The target is the ACYPI008848 protein.

Target sequence: MSYWKHFDVNVNELKDYFKTHKSVKEFQAHSSKVHSVGWSCDGKRLASCSFDKSVATFTLDKDRLNKEYTYKGHSGSVDQLCWHKSNPDLLSTASGDKTVKVWDVRHQKCSNTILTKGENINITWSPDGHTIAVGIKRT

Starting binder sequence: GPPAAVYGNKIYLEDPSNEDIIAVPFKVSSEESAEKMLEKYKEVVKELYPDFNAEYPIDKKYDKKGEEYYMVIALARKR

The two are predicted to dock like this:
Amino acid sequence: MSYWKHFDVNVNELKDYFKTHKSVKEFQAHSSKVHSVGWSCDGKRLASCSFDKSVATFTLDKDRLNKEYTYKGHSGSVDQLCWHKSNPDLLSTASGDKTVKVWDVRHQKCSNTILTKGENINITWSPDGHTIAVGIKRT
Amino acid sequence: GPPAAVYGNKIYLEDPSNEDIIAVPFKVSSEESAEKMLEKYKEVVKELYPDFNAEYPIDKKYDKKGEEYYMVIALARKR
């Protein structure tokens, strides 16, 4: 896992970081730019969201990432996602269509659509799992 | 599950057995810091992985407080 860092790193420190290099395998997920990914709270599902207006879920079977489902319904770019903190079946997504959608990934359906006041720039579930906070860009 | 990154229309998962692709993401707070980080990436990748072709995408993102930050990724592929 690569760390998120906010400070300057000298070249020698960066070389040391690369020596534990993060070899990766790539997977085709969407037809356009992928904006975000995240693992469900139980680690069994990966979700992705994209400029192509879709949300996708995947399962990891040993060493293979398998597409589970593609969720359509947003009418604009899907920019952020957030899994529920304790229920691994609930995924929320925020889109440039000025909505947040909640997906029930076990039954592969949209369970709720929430209208927002503007372009959504981030999303998170409350710790108790009852509310969703959305950051909105005002321009 | 293993750490994941994105670039273009693809997802990248850590896989130590795949020696052909390396992805190293780094979060910085400003565009100036992203440009400085990119130059350091180029120097290190040239030294450690001379037989790889590399890209250095930069994505602007927003944190939980709504403050912008930049993700700089060194994505290197064996020739």

However plausible they seem, the structures and binding effects described here are computed predictions, and none was measured.

## Variant 1: Met37Pro

The first mutation, Met37Pro, replaced a methionine in the binder's helix that rested against target Leu14. Predicted affinity was essentially unchanged, so the starting design remained the template, the best design so far and the basis for the next variant. Pro37 contacted target Phe7 instead, while binder Lys40 and Glu43 lost their contacts with target Val11. Proline usually strains a helix, but the new contact may have offset the cost.

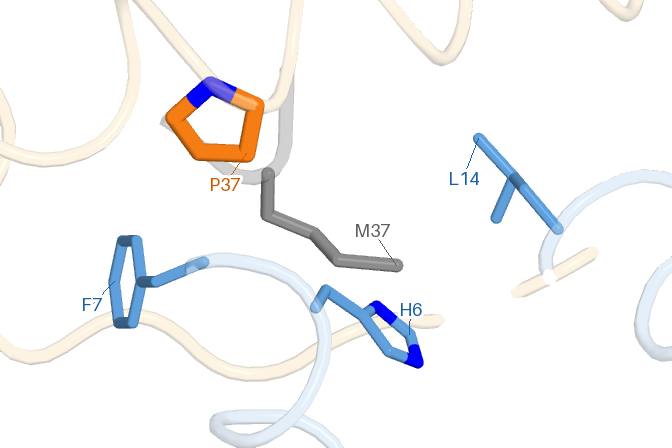
Met37Pro near target His6, Phe7 and Leu14, with the old side chain gray, the new one orange and target residues blue. These views use one predicted model apiece and draw its polar contacts as dashes; some don't hold up in repeat predictions, and the text doesn't count them.

## Variant 2: Ala4Arg, Glu14Gln, Tyr49Arg, Lys61Phe

In the template, Ala4 grazed target Val37, Trp39 and Leu46, and Tyr49 grazed target Phe18. Binder Glu14 lay against target Lys22, and Lys61 hydrogen-bonded to the backbone of target His35. The four mutations were predicted to destabilize the complex severely and were discarded. No reliable binding arrangement emerged. Placing two charged arginines beside hydrophobic surfaces is a plausible cause, although the individual effects could not be separated.

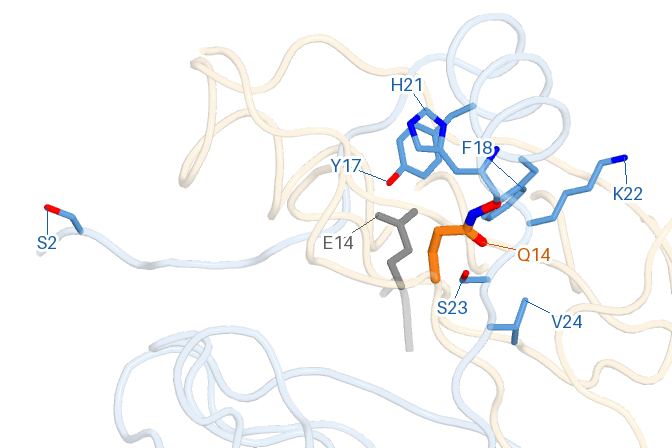
Glu14Gln, shown with target residues including Lys22, Ser23 and Val24.

## Variant 3: Tyr12Arg, Ile22Ser, Val24Thr, Glu43Ile

Binder Tyr12, on strand 2, covered target Val24 and hydrogen-bonded to target Glu26. On strand 3, Ile22 skimmed target residues 22 to 24, and the binder's own Val24 met target Tyr17 and Phe18. Helix residue Glu43 touched target Val11. Mutating all four brought a large predicted loss, and the template stayed. The binder could not be placed with confidence, perhaps because three largely nonpolar strand residues had become polar or charged.

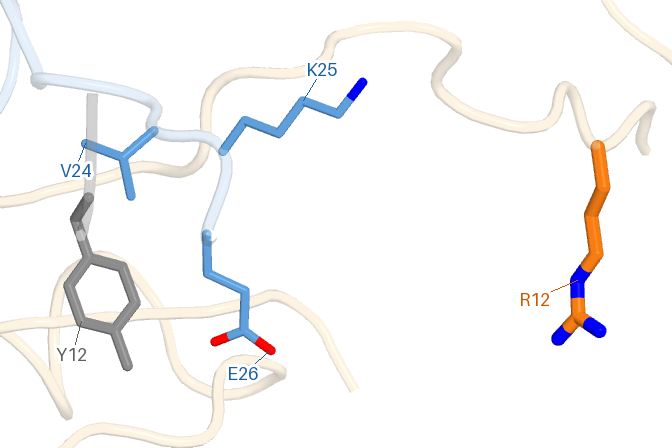
Tyr12Arg superimposed on the template's pose, beside target Val24, Lys25 and Glu26.

## Variant 4: Glu14Asn

Glu14Asn shortened and neutralized the strand 2 side chain that leaned on target Lys22. Affinity was expected to stay about the same, and the mutation was not kept. Asn14 only brushed target Ser23 and Val24, while binder Lys27 picked up target Tyr3. The negative charge at position 14 therefore seemed dispensable, despite the nearby lysine.

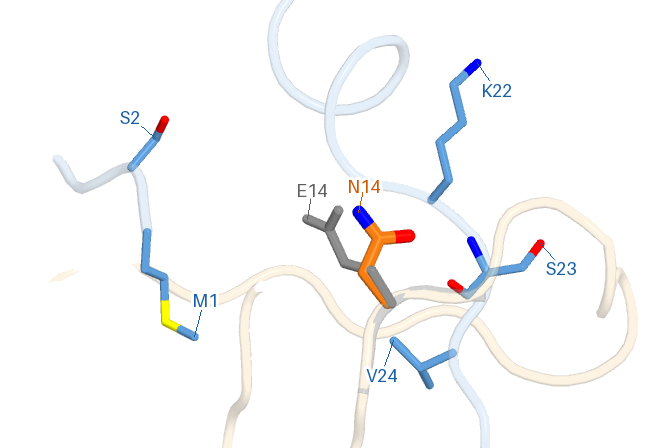
Glu14Asn, with target Lys22, Ser23 and Val24 among the residues drawn.

## Variant 5: Pro3Ala, Pro16Val, Phe26Tyr, Lys27Arg

Of the two binder loop prolines, Pro3 had no lasting contact and Pro16 grazed target Ser23. On strand 3, Phe26 met target Lys5 and Lys27 met target Trp4. The combination was predicted to be neutral and was set aside. Tyr26 now lay against target Trp4 and Val9, Arg27 made only glancing contacts, and the loop positions stayed peripheral. Contacts seem to have been exchanged with little net effect.

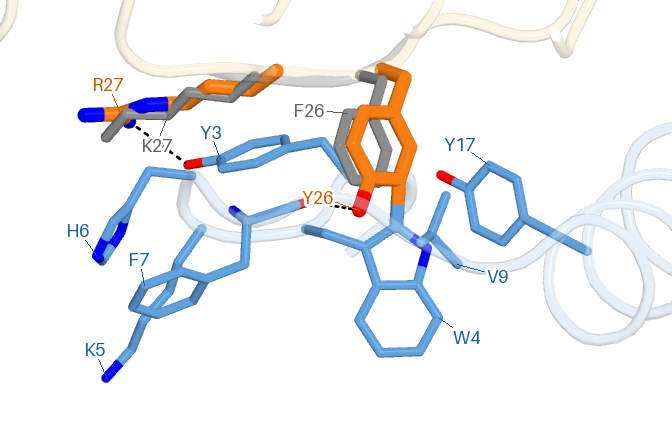
Phe26Tyr and Lys27Arg near target Tyr3, Trp4, Lys5 and Val9.

## Variant 6: Leu13Ile, Asn18Asp, Ile21Ala, Phe26Arg

Binder Leu13 paired its backbone with target Lys25 and nestled against target Phe27 and Leu65. Asn18 hydrogen-bonded to target Ser23 and Val24, Ile21 covered target Val24 and Glu26, and Phe26 touched target Lys5. These mutations were expected to reduce affinity and were dropped.

Ile13 preserved the leucine's contacts. Asp18, however, lost both hydrogen bonds and rested on target Lys25, Ala21 kept only a backbone bond to target Val24, and Arg26 scarcely reached target Leu14. A looser hold around target Val24 may explain the loss.

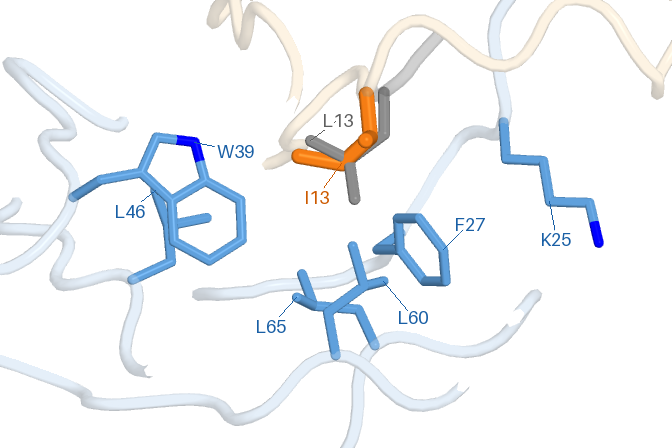
Leu13Ile among target residues including Lys25, Phe27 and Leu65.

## Variant 7: Ile11Asp, Ile21Ala

Binder Ile11, on strand 2, paired its backbone with target Phe27 and sat among target Ala29, Val37, Leu46 and Phe58. Ile21 lay across target Val24 and Glu26. Replacing both produced a large predicted loss, leaving the template in place. The modelled complex was too uncertain to yield contacts. Burying aspartate in a hydrophobic pocket strips water from its charge without offering a partner, which probably hurt, though the shortened residue 21 may also have contributed.

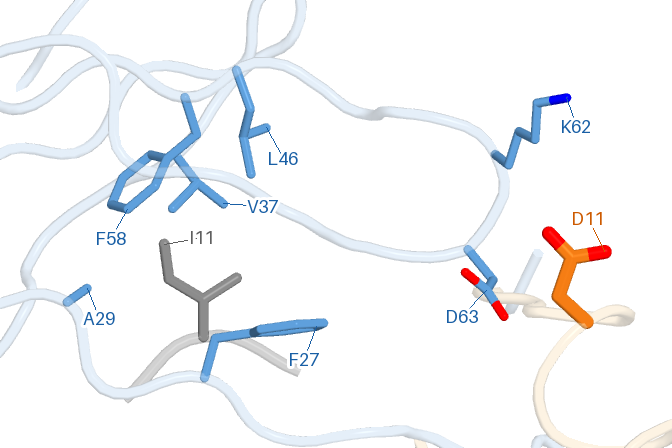
Ile11Asp overlaid on the template's pose, near target Phe27, Ala29, Val37, Leu46 and Phe58.

## Variant 8: Gly8Ala

Gly8Ala added a methyl group to a binder loop residue that shared a backbone hydrogen bond with target Val34. The prediction showed no appreciable change, and glycine was retained. Ala8 made the same bond, suggesting that this interaction did not need glycine's flexibility. Elsewhere, binder Phe26 gained target Phe7 and binder Leu48 lost target Phe18.

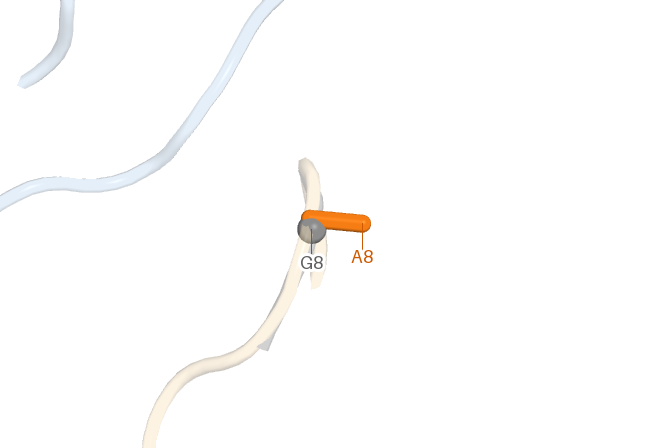
Gly8Ala, with no target residue near enough to be drawn.

## Variant 9: Lys10Glu, Leu13Lys

Both mutations fell on binder strand 2, where Lys10 formed a salt bridge with target Glu26 and Leu13 contacted target Phe27 and Leu65. The pair was predicted to destabilize the complex greatly and was not adopted. No dependable pose was found, but chemistry suggests two problems: Glu10 would face a like charge, and Lys13 would bring a charge onto a hydrophobic patch.

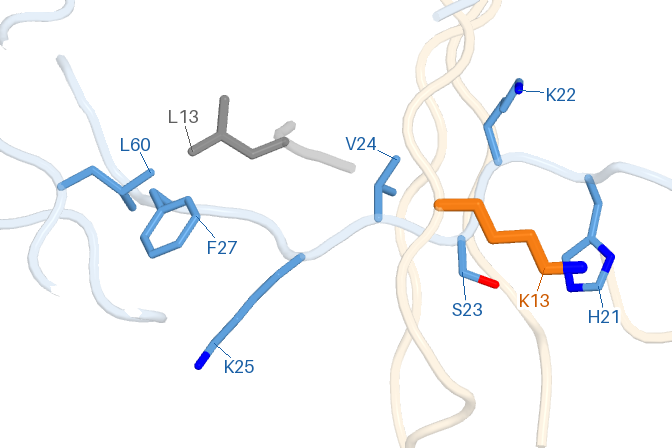
Leu13Lys placed on the template's pose, with target residues including Lys25, Phe27 and Leu60.

## Variant 10: Val44Ala, Glu47Gln

In the binder's helix, Val44 pressed against target Leu14, Lys15 and Phe18, and Glu47 formed a salt bridge with that lysine. Mutating both left predicted affinity about level, so the template stood. Ala44 made only light contacts, and binder Met37 lost target Leu14, but Gln47 hydrogen-bonded to target Lys15. That bond may have substituted for the salt bridge; the contacts do not explain why the thinner packing was tolerated.

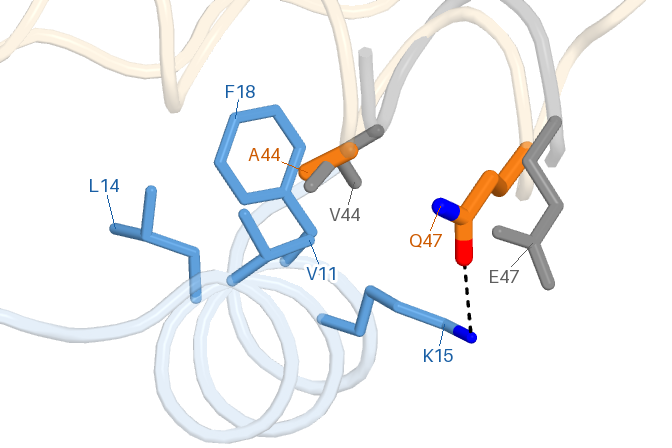
Val44Ala and Glu47Gln opposite target Val11, Leu14, Lys15 and Phe18.

## Variant 11: Ile21Leu

Ile21Leu moved the branch point of the strand 3 side chain lying over target Val24 and Glu26. This mutation was predicted to stabilize the complex, and the variant became the template. Leu21 kept both partners and the backbone bond to target Val24, while binder Lys64 gained a backbone hydrogen bond to target Asn122. Leucine may fit this surface more comfortably, although the unchanged local contacts give no direct explanation.

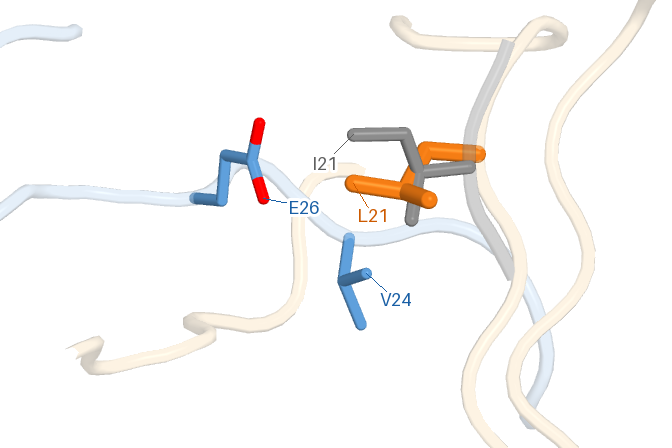
Ile21Leu beside target Val24 and Glu26.

## Variant 12: Pro16Leu, Lys64Glu

These mutations altered two binder loops, where Pro16 grazed target Ser23 and Lys64 bonded through its backbone to target Asn122. The result was a predicted loss, and neither was kept. Leu16 remained marginal, Glu64 lost the hydrogen bond, and binder Ile11, Phe26 and Met37 lost touch with target Leu65, Tyr17 and Leu14, respectively. Such scattered changes suggest a shift of the whole binder, which either mutation could have caused.

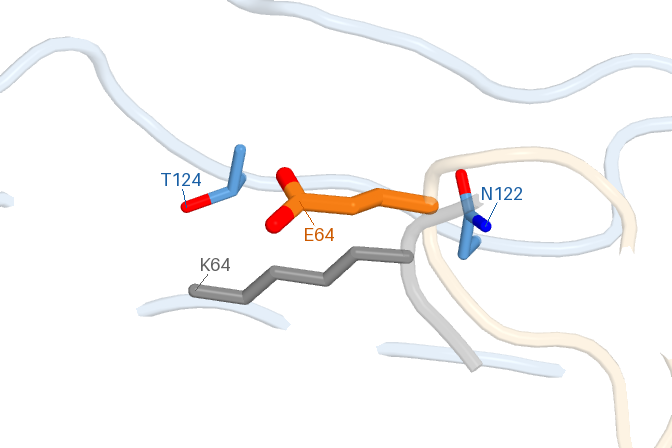
Lys64Glu near target Asn122 and Thr124.

## Variant 13: Leu13Val, Lys27Arg, Lys61Arg, Lys65Met

Binder Leu13 rested on target Phe27 and Leu65. Among the binder's lysines, Lys27 touched target Trp4, Lys61 bonded to the backbone of target His35, and Lys65 skimmed target Asn122. Together the mutations were expected to enhance affinity, and all four joined Leu21 in the template.

Val13 kept the leucine's contacts, while the other three new residues had no persistent partner. Binder Asn9 and Lys10 gained target Gln28, and Ile11 gained target Val34, although Asn9 lost its backbone pairing with target Ala29 and His30. Valine favors strands and may have helped strand 2 resettle, but its effect was not isolated.

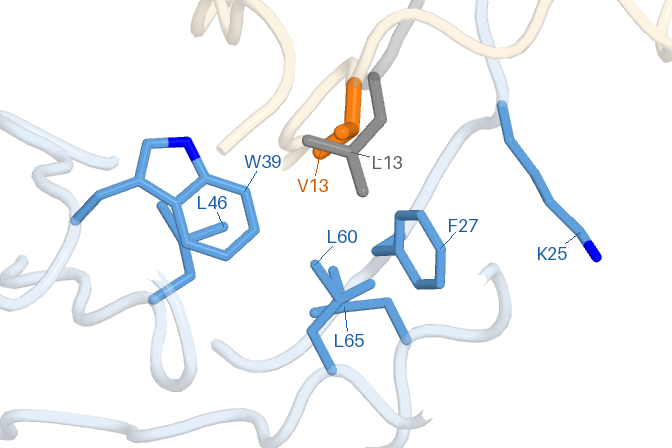
Leu13Val with target Lys25, Phe27, Trp39, Leu46, Leu60 and Leu65.

## Variant 14: Ala5Phe, Phe26Tyr

Ala5, on binder strand 1, had no consistent target contact, while Phe26 by now lay against target Val9. The two mutations gave a predicted gain and were carried into the template. Phe5 only brushed target Val37, and Tyr26 stayed on target Val9. Binder Ile11 gained target Ser48 and Ile22 gained target Ser23, whereas Tyr49 left target Phe18 and Asp59 lost its salt bridge to target Lys33. With so little new contact at the mutated sites, the benefit may have been indirect.

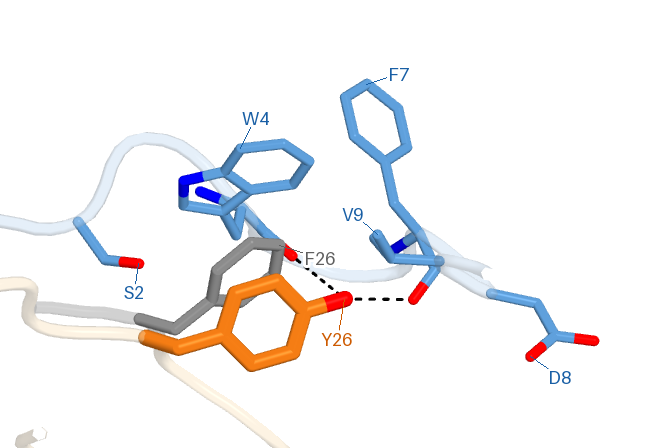
Phe26Tyr near target Trp4, Phe7, Asp8 and Val9.

## Variant 15: Ile11Glu, Val13Ala, Ile22Thr, Arg77His

Binder Ile11 now sat among target Val34, Ser48 and Phe58, Val13 met target Phe27, and Ile22 contacted target Phe18, Lys22 and Ser23. Arg77 formed a salt bridge with target Glu26. Affinity was expected to fall sharply with these mutations, so the template was unchanged. The binder's position was unresolved. As in variant 7, an acid at position 11 is a likely culprit, but reduced hydrophobic packing and removal of the arginine's charge could also matter.

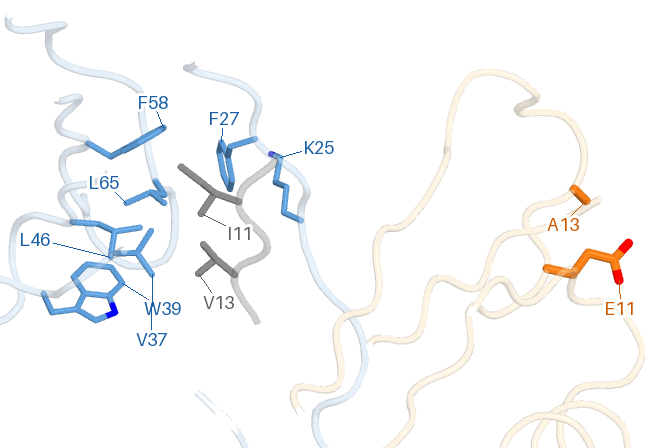
Ile11Glu and Val13Ala mapped onto the template's pose, near target Phe27, Val37, Leu46 and Phe58.

## Variant 16: Tyr26Phe

Tyr26Phe removed the hydroxyl from the binder ring resting on target Val9. It was predicted neither to stabilize nor to destabilize the complex appreciably, and tyrosine stayed. Phe26 touched target Phe7 as well as Val9. Because this reversal cost little, Ala5Phe probably supplied most of the predicted gain in variant 14.

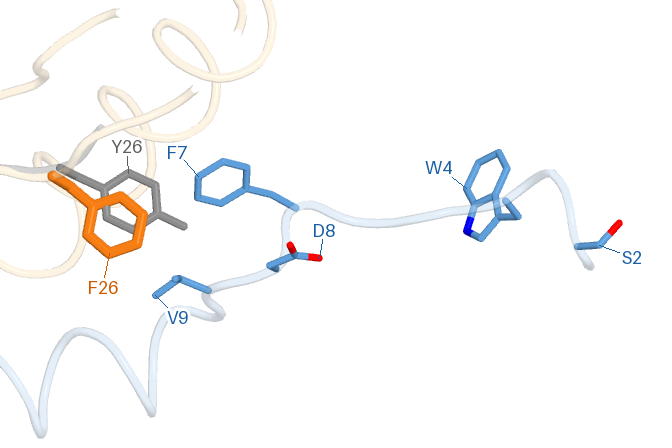
Tyr26Phe alongside target Trp4, Phe7, Asp8 and Val9.

## The resulting design

Variant 14 was the best overall, with a large predicted gain over the start and a confidently modelled interface. It carried Ala5Phe, Leu13Val, Ile21Leu, Phe26Tyr, Lys27Arg, Lys61Arg and Lys65Met.

Final binder sequence: GPPAFVYGNKIYVEDPSNEDLIAVPYRVSSEESAEKMLEKYKEVVKELYPDFNAEYPIDKRYDKMGEEYYMVIALARKR

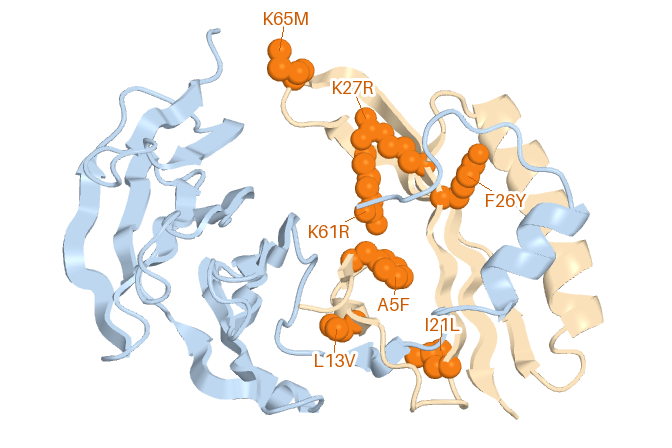
The whole final complex, with the target pale blue, the binder pale orange and side chains that differ from the start as orange spheres.

## What the target wants

The predictions favor a binder whose strands 2 and 3 pair with the target's backbone between Lys22 and Phe27 and support that pairing with nonpolar side chains. The preferred residues were isoleucine at 11 against target Phe58, valine or a similar branched residue at 13 against target Phe27, and leucine at 21 over target Val24. Phenylalanine at binder position 5 also appeared helpful, and either phenylalanine or tyrosine served at 26.

In the best model, binder Lys10, Tyr12 and Arg77 complemented target Glu26, while binder Val24, Tyr41, Val45 and Leu48 gathered around target Phe18. Binder positions 8, 14, 37, 44 and 47 accepted substitutions with little predicted effect. Although the evidence came from combined mutations, the predictions argue against a charge at 11 or 13, an acid at 10, alanine at 21, and polar replacements along the hydrophobic stretch of strand 3.